Remodelling a minibinder against an RCK C-terminal domain

The binder covered a largely hydrophobic surface on an RCK C-terminal domain-containing protein from Aquificota, running from a helix across adjacent strands to the loops around them. Helices 1 and 3 of the 81-residue minibinder lay against this surface.

Target sequence: MKRVGATEVVPQDVIGATRMASYIIHPAVVNFLDLLQHSGDFALKLEEVVVPEDSHFCGRILKEIKIPSKTGAIVIGIKRKDGEFIISPTSSQMILPGDILIVLGTKENIEKLKEYIKESQKVEK

Starting binder sequence: GSSEIDEDFEEILKIIKNIALQFLEIFIDEENEEIPPPEKSTSLQDIIDILKKSKNPKAAPFAPQLASLVPKAEELVSRLS

Co-folded model of the target and the binder:
């Protein structure tokens, strides 16, 4: 027997904040990232972007990849495959296979990042 | 206590600064400006000042939006303590 009109309620902002909480041990940081998502001044979203094992990102540092200038997306953090979370990575931070990038950006910025991360290395030449 | 507020606020300031540096990269790159990349020791206020002087017309209006994150973060930390 199925319920009509109210099967389940899933707060969208809670989903994003809940994922970040599982990676971060610092509650103030989680609440600040939630504030950024709800701020109308920036119109930005937090999203997780998986780095494919064969991505041209792997083995490079953020300075070389230039995610902000290439895509408009901002890197907030990196979740390592082993579960370590790196908040506010520096430009010297290396991307590894299986990393999950925590990014801030418009829908368009994040879509560009997903394309850029999957591009073949021929484009870089 | 106030030391807990200082630690939490300091952590959030690092996040704000990291965001600021990446926006600076976006705005400088769009205009092909020849500005040396800011060092890790560069303060948030220094980044804001660079944004105000950038040739990119989007950068100067962004500077006060970035600066406004500081009092918002301070208020947030105070409510959590």
């Amino acid at each position: 027997m199925k319920r009509v009109g109210a099967t389940e309620v899933v707060p969208q902002d809670v989903i994003g904040a809940t994922r970040m909480a599982s990676y971060i041990i610092h509650p103030a940081v989680v609440n600040f990232l939630d504030l950024l998502q709800h701020s109308g001044d920036f119109a930005l979203k937090l999203e997780e972007v998986v780095v494919p094992e064969d991505s041209h990102f792997c083995g490079r540092i953020l300075k070389e990849i230039k995610i902000p200038s290439k895509t408009g997306a901002i890197v907030i953090g990196i979740k390592r495959k082993d579960g370590e979370f790196i908040i506010s990575p520096t430009s010297s931070q290396m991307i590894l296979p299986g990393d999950i990038l925590i990014v801030l950006g418009t829908k368009e910025n994040i879509e560009k990042l997903k394309e850029y991360i999957k591009e073949s290395q021929k484009v870089e030449k | 206590g106030s030391s807990e507020i200082d630690e939490d606020f300091e952590e959030i300031l690092k996040i704000i600064k990291n965001i600021a540096l990446q926006f600076l990269e976006i705005f400088i790159d769009e205009e092909n400006e020849e500005i040396p990349p800011p060092e890790k020791s560069t303060s948030l206020q220094d980044i804001i000042d660079i944004l105000k002087k950038s040739k990119n017309p989007k950068a100067a209006p962004f500077a006060p939006q970035l600066a406004s994150l500081v009092p918002k973060a301070e208020e947030l930390v105070s409510r959590l303590s």

All structures and effects described here were computed, and none was measured experimentally. Each candidate was built on, and compared with, the best design so far, called the template.

1. Q65Y replaced a helix 3 glutamine that rested against target Phe42. Predicted binding was greatly improved, and this candidate became the template. Tyr65 kept that contact, reached target Ser39, Gly40 and Leu44, and hydrogen-bonded to the backbone of Leu36. The aromatic ring probably covered this partly hydrophobic loop more fully than glutamine could.

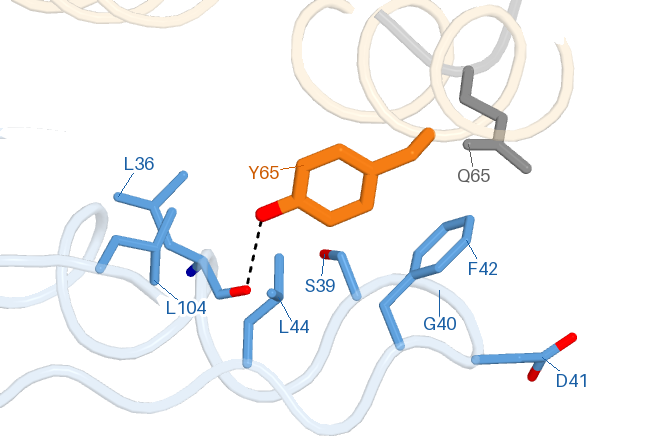
Q65Y, with the old side chain in gray, the new one in orange, and target residues including Leu36, Phe42 and Leu44 in blue. Here and below, any dashes link polar atoms that lie close in one sampled model; the text follows the consensus of the predictions, so the two can differ.

2. E25Q+P61K+L76Q altered a glutamate that grazed target Pro68 and Ser69, a proline on target Phe42, and a leucine against target Asn31 and Phe32. The set was predicted to weaken binding sharply. Gln25 made no lasting contact, Lys61 stayed on Phe42, and Gln76 hydrogen-bonded to Asn31 but left Phe32, as did binder Ile12 and Ile15. Uncovering that ring was a plausible cost, although no replacement was tested alone.

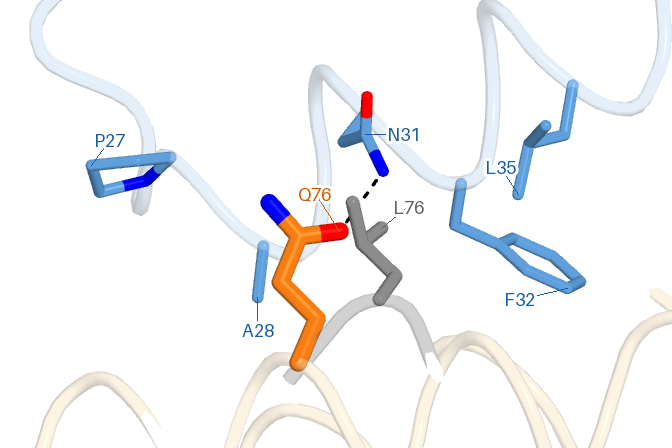
L76Q beside target Ala28, Asn31, Phe32 and Leu35.

3. L69Y exchanged a helix 3 leucine lying against target Phe32 and Leu36. Predicted binding was greatly reduced. Tyr69 only brushed target Ala28, while binder Ile15 lost Phe32 and Ile19 lost Leu36. The site apparently could not accommodate a longer, rigid side chain with a polar tip.

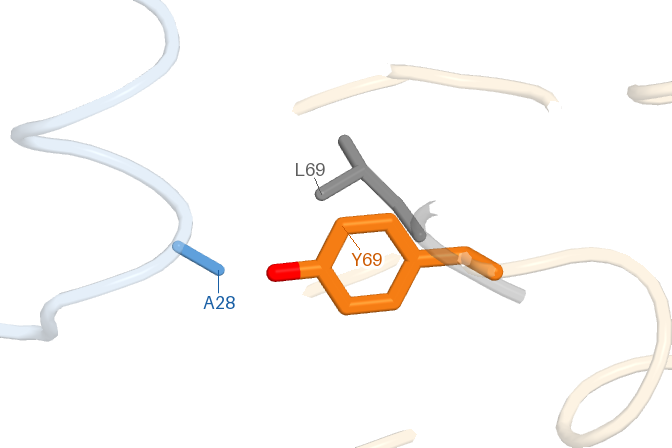
L69Y near target Ala28, with the old binder overlaid on the candidate's pose.

4. I12Y+Q22E+A73M changed two residues touching target Phe32, of which Ile12 also met Ala28, and a glutamine hydrogen-bonded to the backbone of target Val75. Together they were predicted to diminish binding severely. The binder could not be placed reliably, so its new contacts were unknown. Crowding around Phe32 and a charge pressed against the target strand were both possible causes.

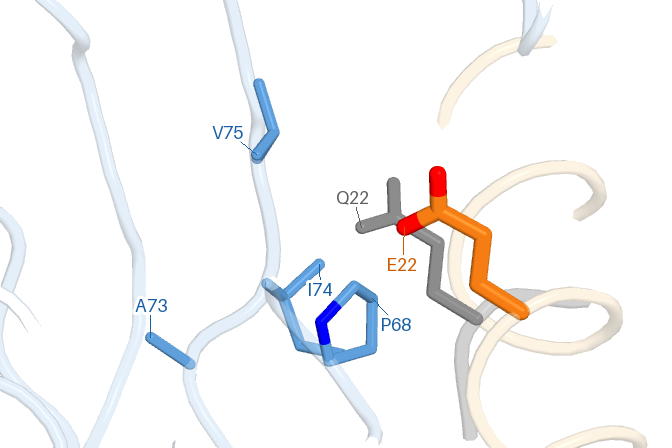
Q22E overlaid on the template's pose, with target Pro68, Ile74 and Val75.

5. I16F+I19F+Q22F put three rings along helix 1, where Ile16 touched target Phe32, Ile19 met target Leu36, Ile74 and Ile76, and Gln22 lay on target Pro68, Ile74 and Val75. Predicted binding was much reduced, and no dependable arrangement emerged. The rings were probably too bulky, and phenylalanine could not supply the glutamine's hydrogen bond.

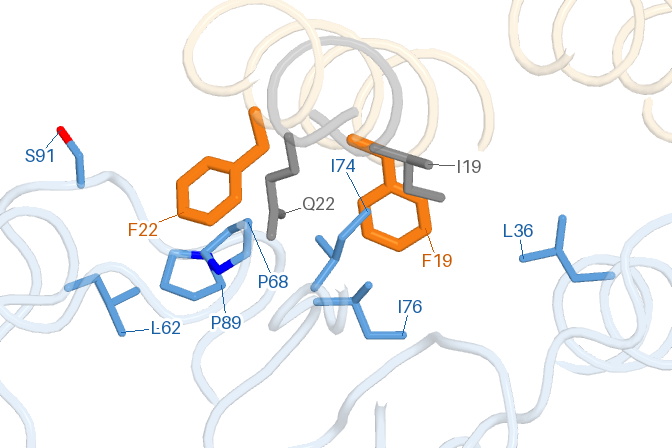
Q22F and I19F with target Leu36, Pro68, Ile74 and Ile76.

6. I19Y changed only the isoleucine facing target Leu36, Ile74 and Ile76. This was predicted to weaken binding greatly, again leaving the binder's position uncertain. Read with the preceding candidate, it suggested that this aliphatic patch had room for isoleucine but not for an aromatic ring.

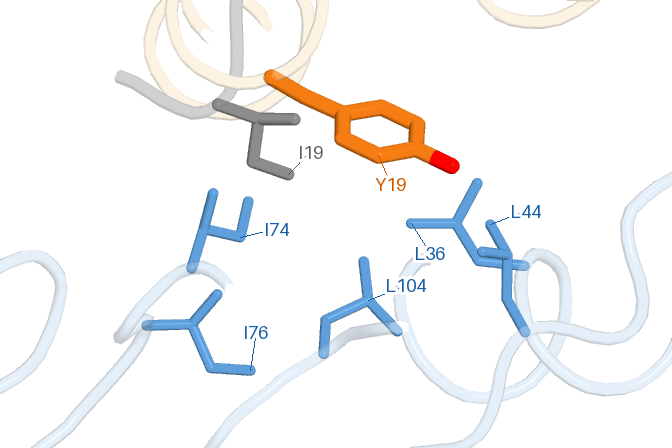
I19Y among target Leu36, Leu44, Ile74, Ile76 and Leu104.

7. P71K replaced a helix 3 proline with no stable target contact. Predicted binding was essentially unchanged, and the template was retained. Lys71 also stayed clear of the target. Binder Tyr65 gained target Asp41 while losing Ser39 and its hydrogen bond to Leu36, which suggested that this bond was dispensable.

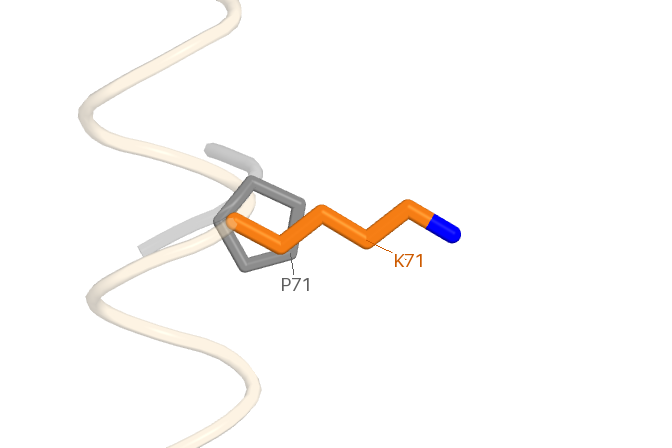
P71K, with no target residue near enough to draw.

8. I5L+P36E+F62R altered two residues away from the interface, in helix 1 and a loop, and a helix 3 phenylalanine against target Phe42. The combination was predicted to strengthen binding and was carried forward. Arg62 still lay on Phe42, and binder Glu25 regained a hydrogen bond to target Ser69, while Tyr65 lost its bond to target Leu36. Arginine can pair favorably with an aromatic ring, but the gain could not be assigned to one replacement.

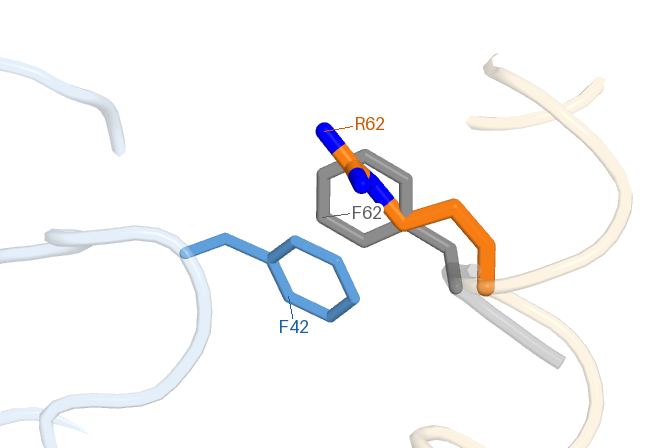
F62R next to target Phe42.

9. D8Q replaced a helix 1 aspartate that hydrogen-bonded to target His26 and touched Ala28. Predicted binding was about the same, so the template stood. Gln8 touched both residues but bonded to the Ala28 backbone instead, apparently an even trade.

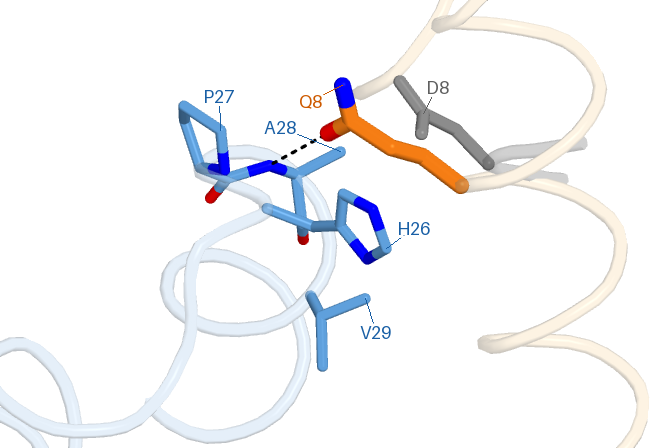
D8Q with target His26, Pro27, Ala28 and Val29.

10. D8Q+L76I+L80M combined that replacement with changes to two helix 3 leucines, Leu76 on target Asn31 and Phe32, and Leu80 on target Ala28 and Asn31. Predicted binding was effectively unchanged, and the set was not kept. Gln8 behaved as before, binder Ile76 added target Ala28 and Leu35, and Met80 exchanged Asn31 for Pro27. Either the extra contacts were worth little or the replacements offset one another.

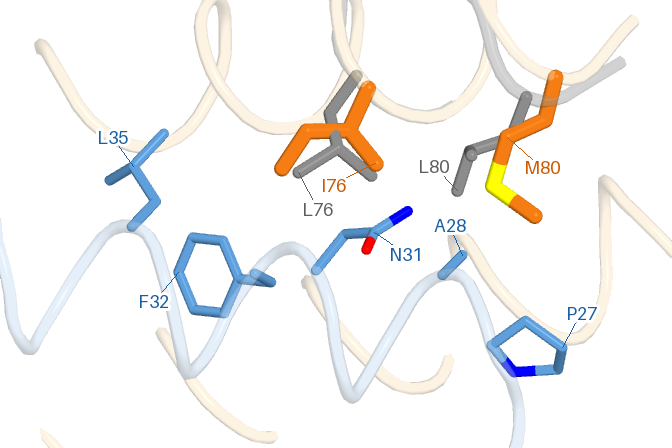
L76I and L80M with target Pro27, Ala28, Asn31, Phe32 and Leu35.

11. E11I+I16A+P61A changed a glutamate that skimmed target Val29 and Ile87, an isoleucine on target Phe32, and a proline on target Phe42. Predicted binding was reduced. Ile11 settled against Val29 and Ile87, and Ala61 kept Phe42, but Ala16 scarcely reached Phe32. Thinner packing on that ring may have outweighed any benefit at position 11.

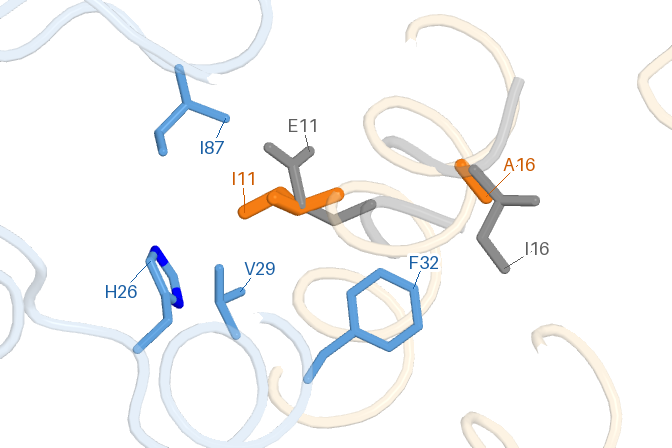
E11I and I16A with target Val29, Phe32 and Ile87.

12. E11V+E25N+L80F altered the same glutamate, along with Glu25, which hydrogen-bonded to target Ser69, and Leu80, on target Ala28 and Asn31. These replacements were predicted to diminish binding. Val11 touched only target Val29, Phe80 added target Pro27, and Asn25 kept target Pro68 but lost Ser69. Asparagine was perhaps too short to preserve the hydrogen bonds, although its effect was not isolated.

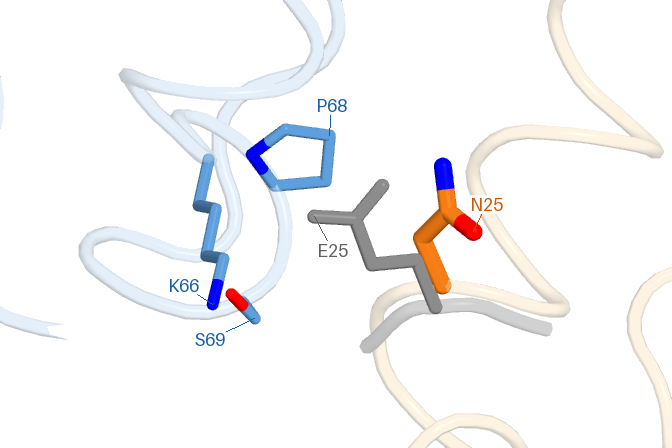
E25N beside target Lys66, Pro68 and Ser69.

13. F23W+L69E+L76K replaced a phenylalanine on target Ile74 and two leucines flanking target Phe32. Predicted binding was severely reduced, with no trustworthy placement of the binder. Burying two charges against a hydrophobic helix was a likely penalty, and the larger tryptophan may have added to it.

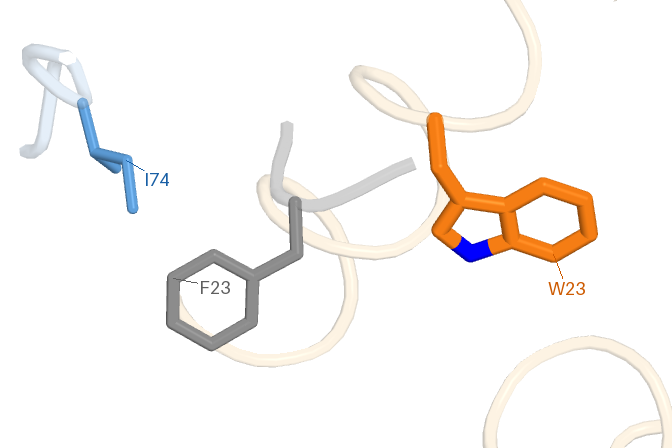
F23W overlaid on the template's pose, with target Ile74.

14. N32P replaced a binder loop asparagine that made no persistent target contact. It was predicted to weaken binding greatly. The binder adopted a different orientation, with Pro32 against target Tyr23. Proline restricts the backbone and may have distorted the loop that followed helix 1.

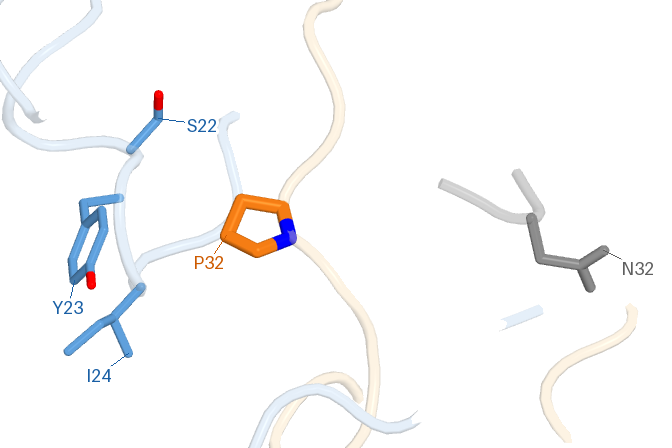
N32P with target Ser22, Tyr23 and Ile24, the old binder overlaid on the candidate's pose.

15. E11Y+I15S+R62V changed the glutamate near target Val29 and Ile87, an isoleucine lodged among target Val29, Phe32 and Ile87, and the arginine on target Phe42. Predicted binding was greatly reduced, and the complex could not be modelled with confidence. A small polar serine would leave that hydrophobic cluster poorly filled, though the other replacements may also have contributed.

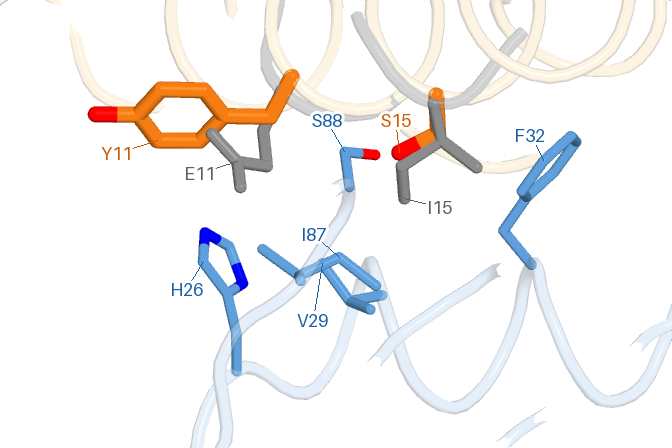
I15S and E11Y overlaid on the template's pose, with target Val29, Phe32 and Ile87.

16. E30A exchanged a binder loop glutamate that had no regular partner on the target. The replacement was predicted to diminish binding sharply. Ala30 found no partner either, but the binder shifted, with Asp8 losing its packing on target His26 and Glu25 parting from target Ser69. The contacts did not explain why it moved.

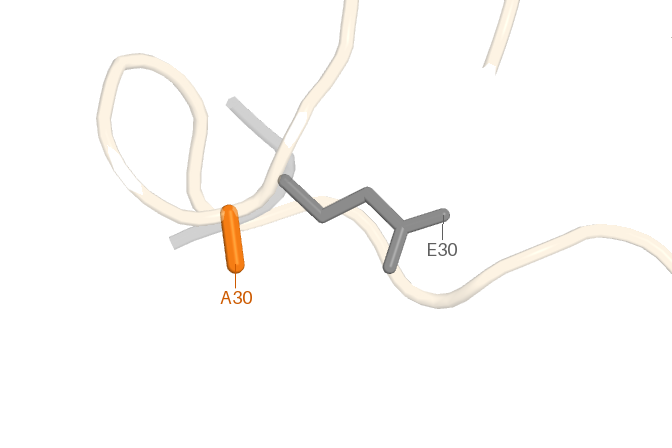
E30A, with no target residue close enough to show.

17. D8Q+E11I+L76I changed the aspartate bonded to target His26, the glutamate skimming target Val29 and Ile87, and the leucine on target Asn31 and Phe32. The trio was predicted to boost binding and became the template. Gln8 bonded to the backbone of target Ala28, Ile11 lay against Val29 and Ile87, and binder Ile76 added Ala28. D8Q and L76I had appeared together without gain, so a better hydrophobic match at position 11, now with Ile16 and Pro61 intact, was a plausible explanation. However, E11I was never tested alone.

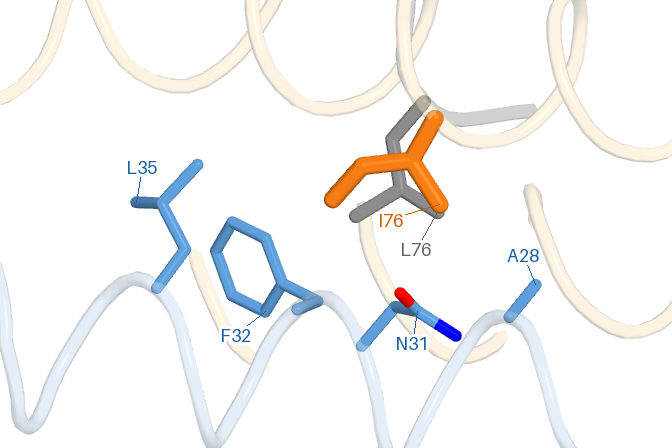
L76I with target Ala28, Asn31, Phe32 and Leu35.

18. E7K reversed the charge of a helix 1 residue with no sustained target contact. Predicted binding was practically unchanged, and the template was kept. Lys7 likewise did not engage the target, which probably explained why its charge mattered so little.

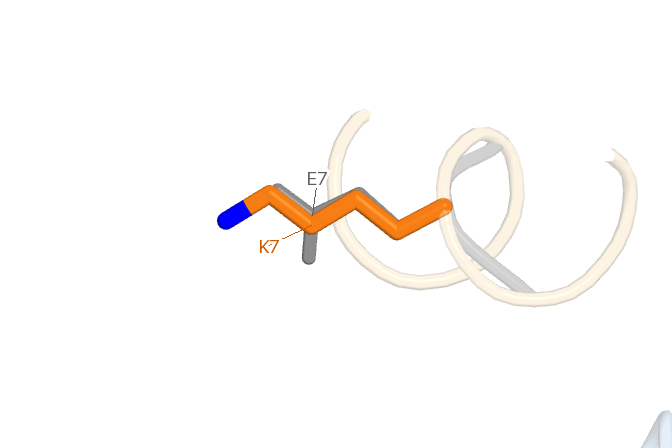
E7K, with no target residue within drawing range.

Candidate 17 was the best design overall, carrying I5L+D8Q+E11I+P36E+F62R+Q65Y+L76I. Its predicted binding was greatly improved over the start, and its interface was modelled with confidence.

Final binder sequence: GSSELDEQFEIILKIIKNIALQFLEIFIDEENEEIEPPEKSTSLQDIIDILKKSKNPKAAPRAPYLASLVPKAEEIVSRLS

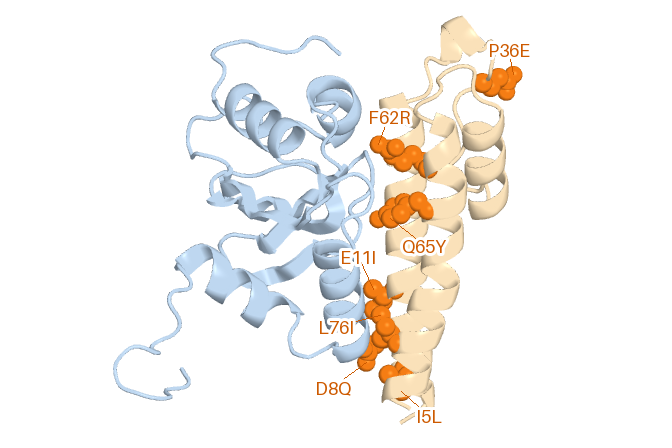
The final complex, with the target in pale blue, the binder in pale orange, and side chains that differ from the start as orange spheres.

The predictions favored a closely fitted aliphatic core. Binder Ile12, Ile15, Ile16, Leu69, Ala73 and Ile76 surrounded target Phe32, Ile11 covered target Val29 and Ile87, and Ile19 met target Ile74 and Ile76, with binder Phe23 and Ile26 alongside. The clearest single gain came from tyrosine at position 65, over the target's Phe42 loop, where arginine at 62 was also accommodated. At the margins, the favored design used polar side chains long enough to hydrogen-bond: Gln8 and Gln22 to the backbones of target Ala28 and Val75, and Glu25 to target Ser69.

The predictions disfavored tyrosine at binder positions 19 and 69, as well as combinations that crowded the core, shrank its side chains or made it polar or charged. They also favored keeping binder Glu30 and Asn32, since the replacement tried at each greatly weakened predicted binding even though both lay outside the interface.